The starting design is a 79-residue minibinder, modelled against a P-II family nitrogen regulator from Pseudomonas. Every structure and effect described here is computed, not measured.

Target sequence: MKAEGITYLTDVALITCIVPVGRADLVIRAAQGMGAPGAIVYHASGIGPRERLGLLSIAIDAEKEVVSLLVAADYQDAVLEAIYHAANLNVPGAGMIYATPVEKVATYIPREMLKQENPS

Starting design: SEILRFRVRIPREQAERLNLDMLLILLFLRLAAHGVSYVRVNDISARRVGESPDGIVELEVTVEFEGEVDERVRRALSN

Predicted starting complex, target first:
């Protein structure tokens, strides 16, 4: 039985938006309006997520929703700006948004998602 | 809530640097492959279940979803 090899995903950025509970839908709608392929909303509360979010990268003292979405690196600014405005992130306490470069993600990726890696 | 698990294979170096961002990316890639674009997650974690001689680590990722999930999510994570 032939094992499938690992594929590297490059040229993407992870956008993370942290908003109060109830505001994630605004973020999601803005991302969808920009054509982002999808999002994961992580419900974060209290103390438990600290190690999973990396110590000190996100301090979550109250209930928040963390919206994570993967976008093409050259599209990240447009998506970030759309979310920033839609969630009114210029208002104190409204939340924060940042983009994290994804150098490489290596994993088994279904064939349908490997169009740009498939020579045919 | 509903708890689902899936297996993923990654290089040992990535497994040793695993964090929440990486877990969410792994989940995102699995769900996107099955046409799932939006989920709400209460918790996500992983444990190492094996490693091949080539240094490829198999992880079991456990996801606690908020509420009941779409059938497509179940299919995406059932293998």
């Amino acid at each position: 039985m032939k094992a499938e090899g690992i594929t590297y995903l490059t040229d993407v950025a992870l956008i993370t938006c942290i908003v109060p509970v109830g505001r994630a839908d605004l973020v999601i709608r803005a991302a969808q309006g920009m054509g982002a392929p999808g999002a994961i909303v992580y419900h974060a509360s209290g103390i438990g997520p600290r190690e999973r979010l990396g110590l000190l990268s996100i301090a979550i003292d109250a209930e928040k929703e963390v919206v994570s979405l993967l976008v093409a690196a050259d599209y990240q600014d447009a998506v970030l700006e759309a979310i920033y405005h839609a969630a009114n992130l210029n208002v104190p306490g409204a939340g924060m948004i940042y983009a994290t470069p994804v150098e490489k993600v290596a994993t088994y990726i279904p064939r349908e998602m490997l169009k740009q890696e498939n020579p045919s | 809530s509903e708890i689902l698990r899936f297996r993923v294979r990654i290089p040992r170096e990535q497994a040793e640097r695993l964090n929440l961002d990486m877990l969410l990316i792994l989940l995102f890639l699995r769900l996107a492959a099955h046409g799932v674009s939006y989920v709400r997650v209460n918790d996500i974690s992983a444990r190492r279940v094996g490693e091949s001689p080539d240094g490829i680590v198999e992880l079991e990722v456990t996801v606690e979803f908020e509420g009941e999930v779409d059938e497509r999510v179940r299919r995406a994570l059932s293998n």

The binder's second strand pairs with a target strand, with binder S37, V39 and V41 making backbone hydrogen bonds along target A39, V41 and H43. Binder R40 forms salt bridges with target D25 and E65, as binder D43 does with target R52. The binder's second helix lays I25, L27, F28 and L29 across a largely nonpolar target surface that includes L9, L14, I40 and L70. This design is the first incumbent, the best so far, on which replacements are made.

What happens with N19Y, S37L and D43Y together?

The modelled interface deteriorates. In the incumbent, loop residue N19 has no steady partner, S37 bonds through its backbone to target A39, and D43 pairs with target R52. Tyrosine cannot keep that salt bridge, which may contribute, but the design has no reliable pose in which to check.

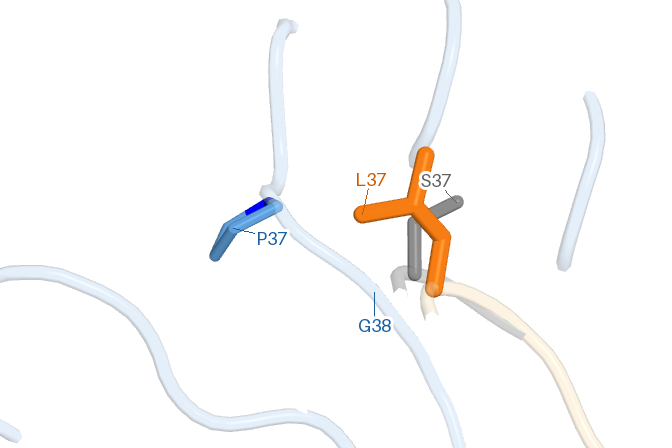
S37L is shown near target P37 and G38, with the old side chain gray, the new one orange and target residues blue. Throughout, dashed lines are the polar contacts of just the one model drawn; some don't hold up in repeat predictions, and the text doesn't count them.

How does a design with R9I, L20W and F28W fare?

It is predicted to leave the complex about as stable, so the incumbent stays. On the first strand, I9 rests against target Y108, whereas R9 makes a backbone hydrogen bond to target T107. On the second helix, W20 hydrogen-bonds to target Y42 but gives up target R52 and L53, while W28 adds contact with target I40 and a bond to the backbone of target G38. Binder V41 loses target Y42 and H43, so gains and losses may cancel.

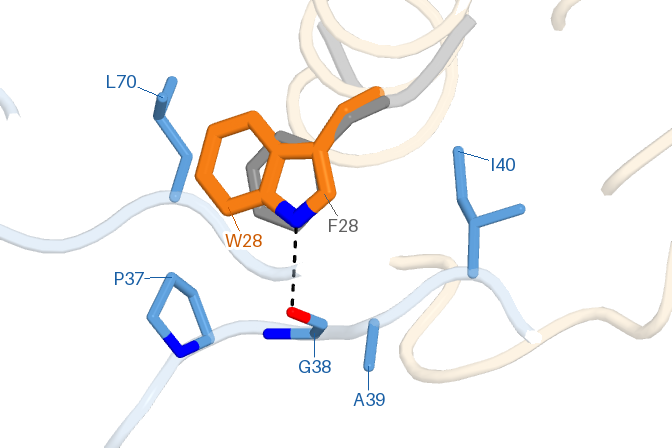
F28W is shown with target P37, G38, A39, I40 and L70.

Does I10V, on the first strand, make a difference?

The modelled interface is essentially unchanged. Isoleucine only grazes target I6, A106 and T107, and valine grazes A106 alone. Removing a carbon from so lightly engaged a side chain plausibly costs little.

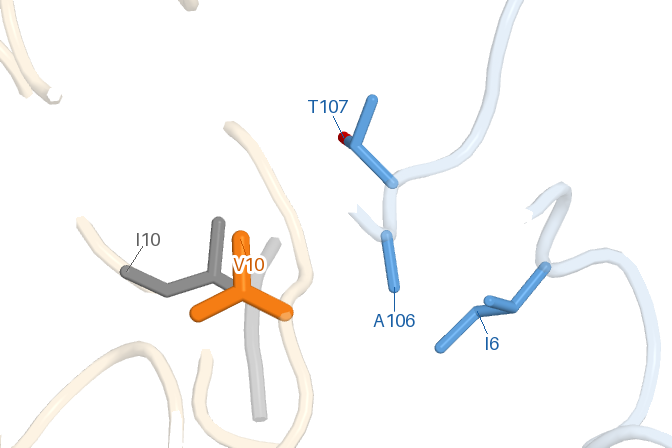
I10V is shown beside target I6, A106 and T107.

What comes of combining P11Y, L20E and D21V?

These replacements are predicted to destabilize the complex. Beforehand, P11 lies against target A106, L20 against target Y42, R52 and L53, and D21 against target L14. The design exchanges a compact proline for a large ring and swaps the charged and nonpolar characters of two helix neighbours. Its placement is too uncertain to show which change matters.

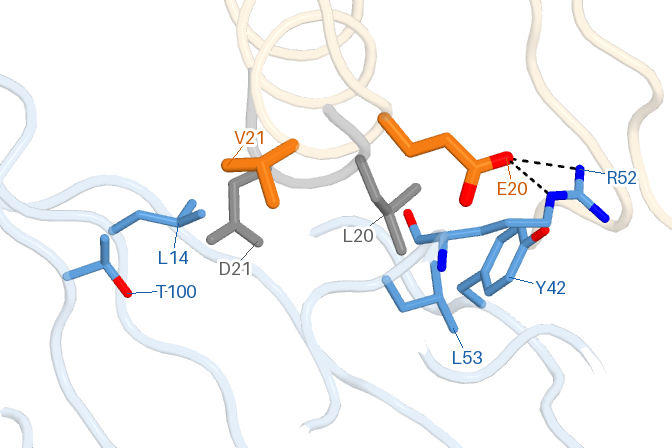
L20E and D21V appear with target L14, Y42, R52, L53 and T100.

And I44V, on the second strand?

Predicted stability hardly moves. Either side chain merely brushes target Y42 and R52, which suggests a peripheral position. Contacts shift elsewhere, with binder Y38 gaining target Q32 and losing target V41, for example, but to no clear net effect.

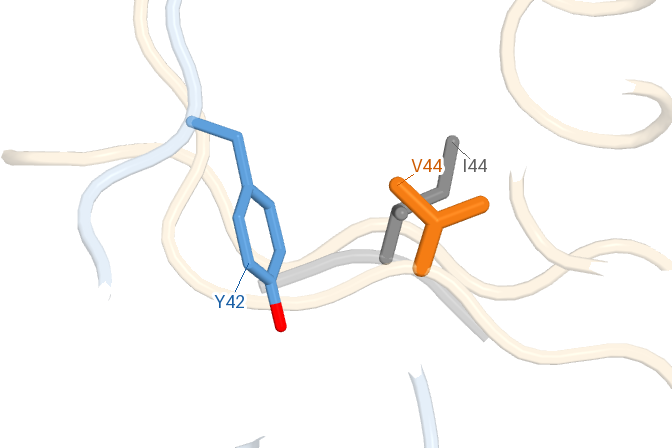
I44V is shown next to target Y42.

What do N19R, I25Q and S37A do as a set?

The modelled interface holds about level. R19 gains a salt bridge to target E103. In the second helix, Q25 bonds to the backbone of that same glutamate but surrenders the isoleucine's packing against target L14, L70, V102 and V105, so polar contacts may be compensating for nonpolar ones. A37 keeps the bond to target A39, which needs only the backbone.

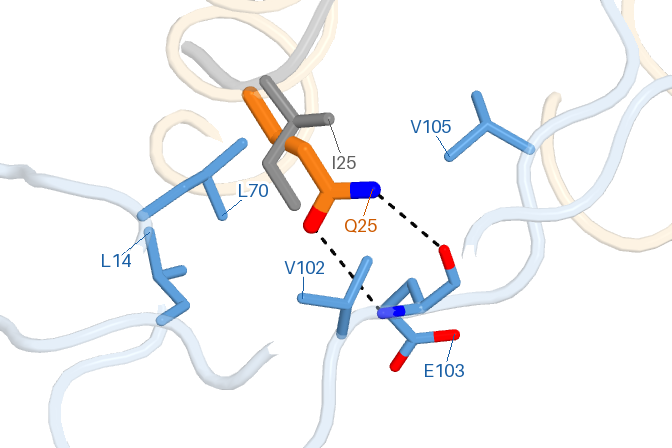
I25Q is shown among target L14, L70, V102, E103 and V105.

Where do R9E, L20V and D43Y leave the design?

They are predicted to destabilize the complex, and no dependable arrangement emerges. They reverse a charge near target T107, shorten the leucine that meets target Y42, R52 and L53, and remove the acid paired with target R52. Both designs containing D43Y fall behind, which casts suspicion on it, although it is never tested alone.

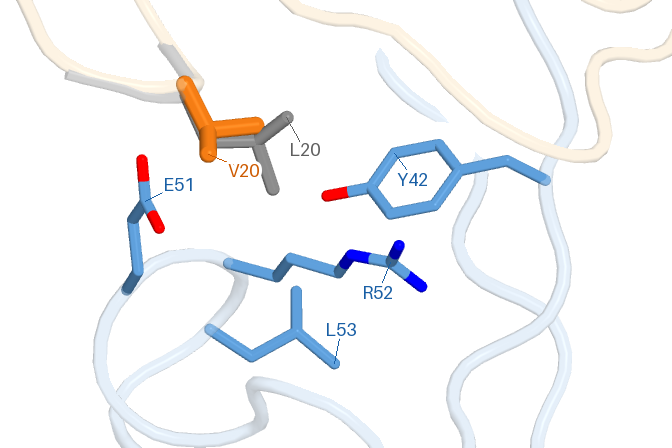
L20V is shown with target Y42, E51, R52 and L53.

What is the effect of I25M, L27W and V41M?

The modelled interface deteriorates sharply. In the incumbent, I25 sits in the nonpolar patch around target L70, while binder L27 and V41 both press on target I40 from helix and strand. Tryptophan and methionine together might crowd that spot, but without a trustworthy pose this remains a guess.

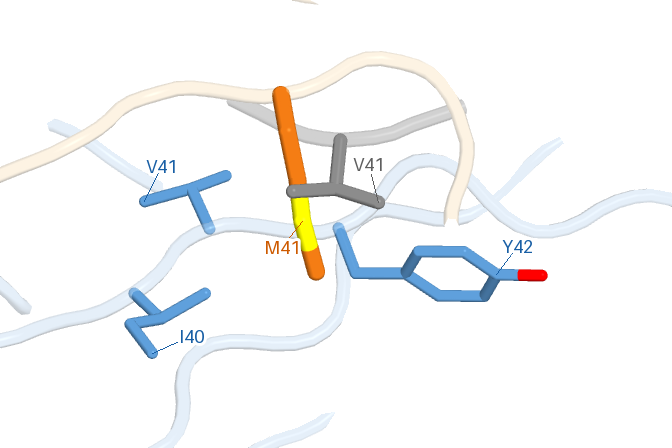
Binder V41M is shown alongside target I40, V41 and Y42.

What about F28H, in the second helix?

This replacement is predicted to stabilize the complex greatly, and the design becomes the incumbent. Phenylalanine lies against target P37, G38 and L70. Histidine instead settles against target A39, I40, L69 and L70, and hydrogen-bonds to both the side chain and the backbone of target S68. The likely advantage is a smaller ring that still packs well while satisfying a polar group amid nonpolar neighbours. The gain comes even though binder V41 loses its backbone bond to target H43.

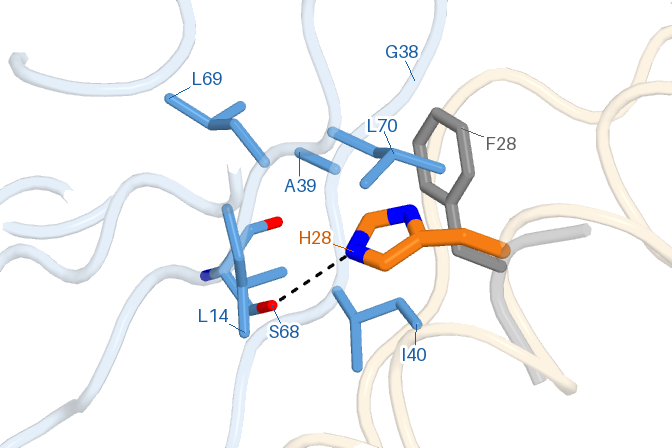
F28H is shown with target L14, G38, A39, I40, S68, L69 and L70.

With H28 in place, what does L29I do?

It makes no appreciable difference to the modelled interface. Leucine at this helix position touches target L9 and L70, whereas isoleucine keeps only L9, so the contact with L70 seems dispensable here. The incumbent retains leucine.

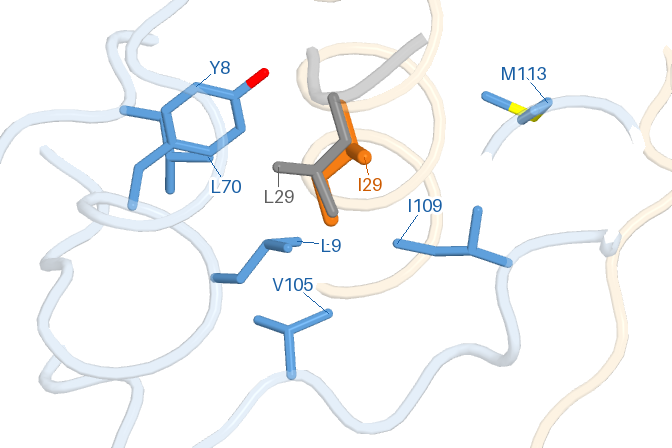
L29I is shown with target residues including L9, L70 and M113.

How do D21V, I25L and A33M work out?

Together these helix replacements are predicted to destabilize the complex. V21 meets target L14 as aspartate does, L25 moves from target L14 and V102 to L70 and V105, and M33 packs against target I109 and M113, where alanine only skims M113. The contacts do not clearly explain the decline, and they show that added packing need not mean a better design.

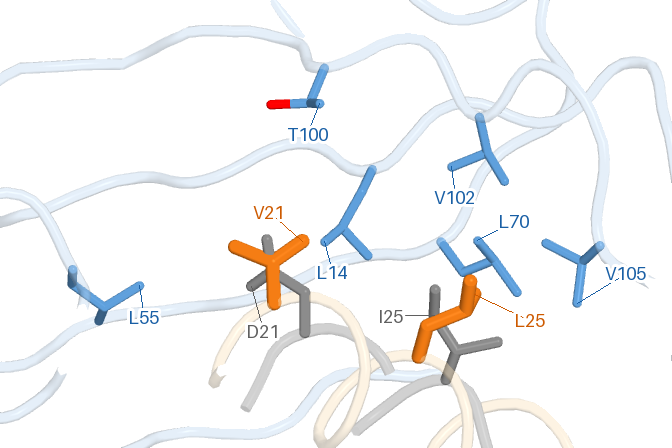
I25L and D21V appear with target residues including L14, L70, V102 and V105.

What follows from L24H, H28M and N42Y?

A large deterioration of the modelled interface follows. M28 still touches target I40, L69 and L70 but lacks histidine's hydrogen bonds to target S68. H24 keeps leucine's contacts with target I40 and Y42 and makes its own bond to S68, while binder Y42, on the second strand, finds no steady partner. Losing H28 is a plausible cause, given its earlier effect, though the other replacements may share responsibility.

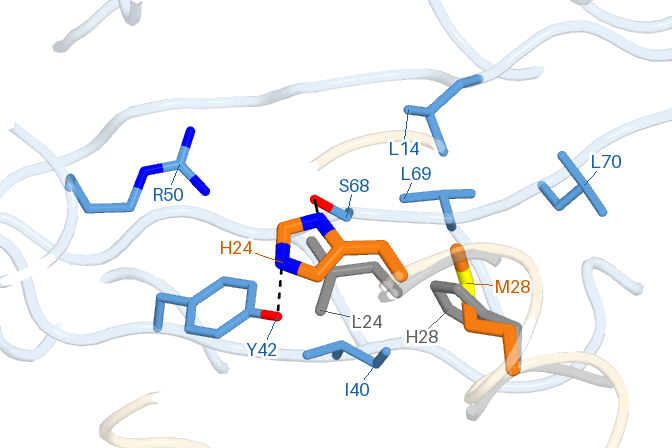
H28M and L24H appear with target residues including I40, Y42, S68 and L70.

Does A33R change anything?

The complex is predicted to be about equally stable. Alanine lightly touches target M113, and arginine just as lightly touches target P110, suggesting that this helix position has room for a long side chain but makes little use of this one. Binder V41 regains its backbone bond to target H43 without evident benefit.

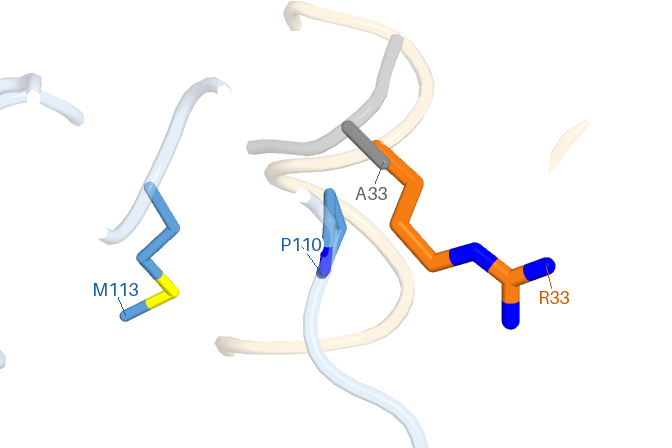
A33R is shown near target P110 and M113.

What results from L20R, L29I and V41I?

The modelled interface improves, and all three are carried forward with H28 as the incumbent. R20 keeps target Y42 but drops leucine's contacts with target I47, R52 and L53, and I29 keeps target L9 while leaving L70. I41 preserves the packing on target I40 and the backbone pairing with target V41. Like valine, it is branched close to the backbone, which suits a strand. Elsewhere, binder Q14 gains packing against target V105 and A106. L29I is neutral alone, hinting that the other replacements or the combination matter, but the contacts offer no clear cause.

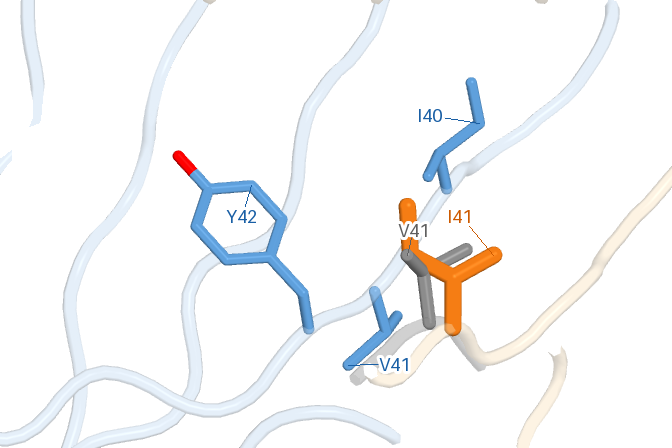
Binder V41I is shown alongside target I40, V41 and Y42.

How does this incumbent respond to L27E, Y38F and R40K?

The set is predicted to destabilize the complex severely, and the binder can no longer be placed with confidence. Glutamate puts a charge where L27 covers the nonpolar target I40. Phenylalanine removes the hydroxyl from a ring lying on target I28 and V41, and lysine offers fewer hydrogen-bonding options than the arginine bridging target D25 and E65. Any of these could contribute.

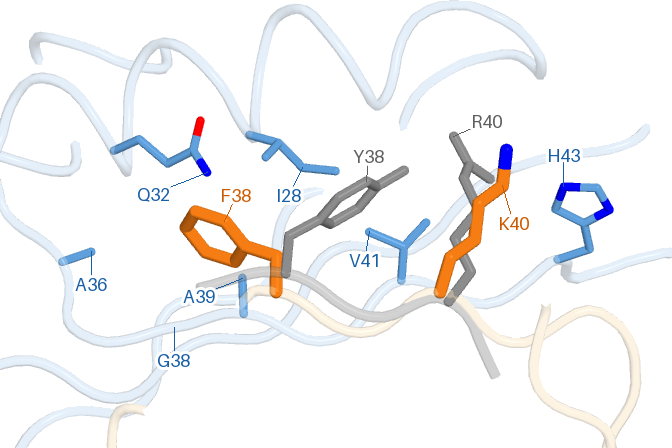
Y38F and R40K appear with target residues including I28, Q32, V41 and H43.

What happens with P11Q, L31F and I41L?

The modelled interface is much the same, and the incumbent stands. Q11 rests on target A106 as proline does, and L41 keeps both target I40 and the strand pairing. On the second helix, F31 makes fuller contact with target I40 than leucine does, while binder H28 loses target A39. These modest shifts appear to balance.

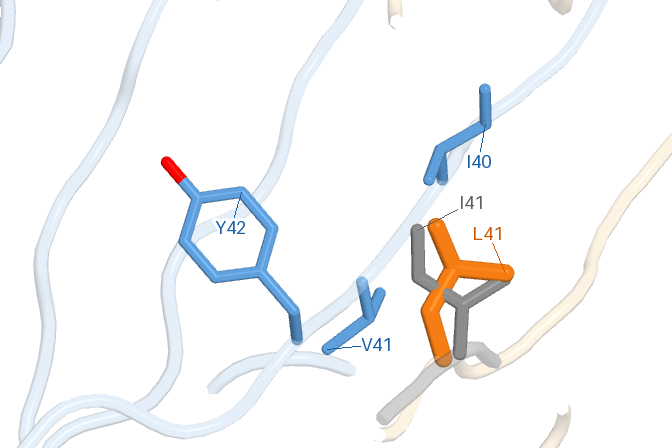
Binder I41L is shown alongside target I40, V41 and Y42.

The best design overall carries L20R, F28H, L29I and V41I. Its interface is confidently modelled, and its complex is predicted to be far more stable than the starting one.

Final design: SEILRFRVRIPREQAERLNRDMLLILLHIRLAAHGVSYVRINDISARRVGESPDGIVELEVTVEFEGEVDERVRRALSN

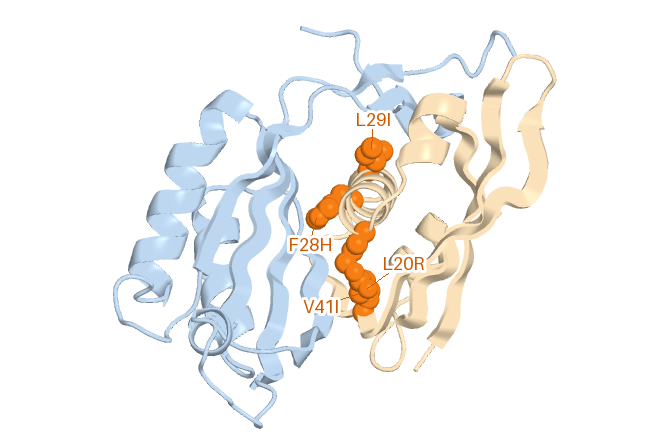
The whole final complex is shown with the target pale blue, the binder pale orange and the side chains that differ from the start as orange spheres.

What, then, does this target want from a binder?

The predictions most clearly favor histidine at binder position 28, where it can pack against target I40 and L70 while hydrogen-bonding to target S68. Around it, the best design keeps nonpolar helix residues L24, I25, L27 and I29, although glutamine at 25 is tolerated in one combination. Binder positions 37, 39 and 41 supply backbone pairing with the target strand, and valine, isoleucine or leucine at 41 can each cover target I40. Binder Y38 lies on target I28 and V41, R40 meets target D25 and E65, R20 rests on target Y42, and Q14 holds the target backbone at K104 and A106.

The predictions are largely indifferent to the single replacements at binder positions 10, 29, 33 and 44. They most strongly disfavor combinations that remove H28, enlarge positions 27 and 41 together, or charge position 27 while altering Y38 and R40. Combinations that put tyrosine at 43, glutamate or valine at 20, or valine at 21 also fall behind. Because these warnings come from grouped replacements, they apply more firmly to the combinations than to any one residue.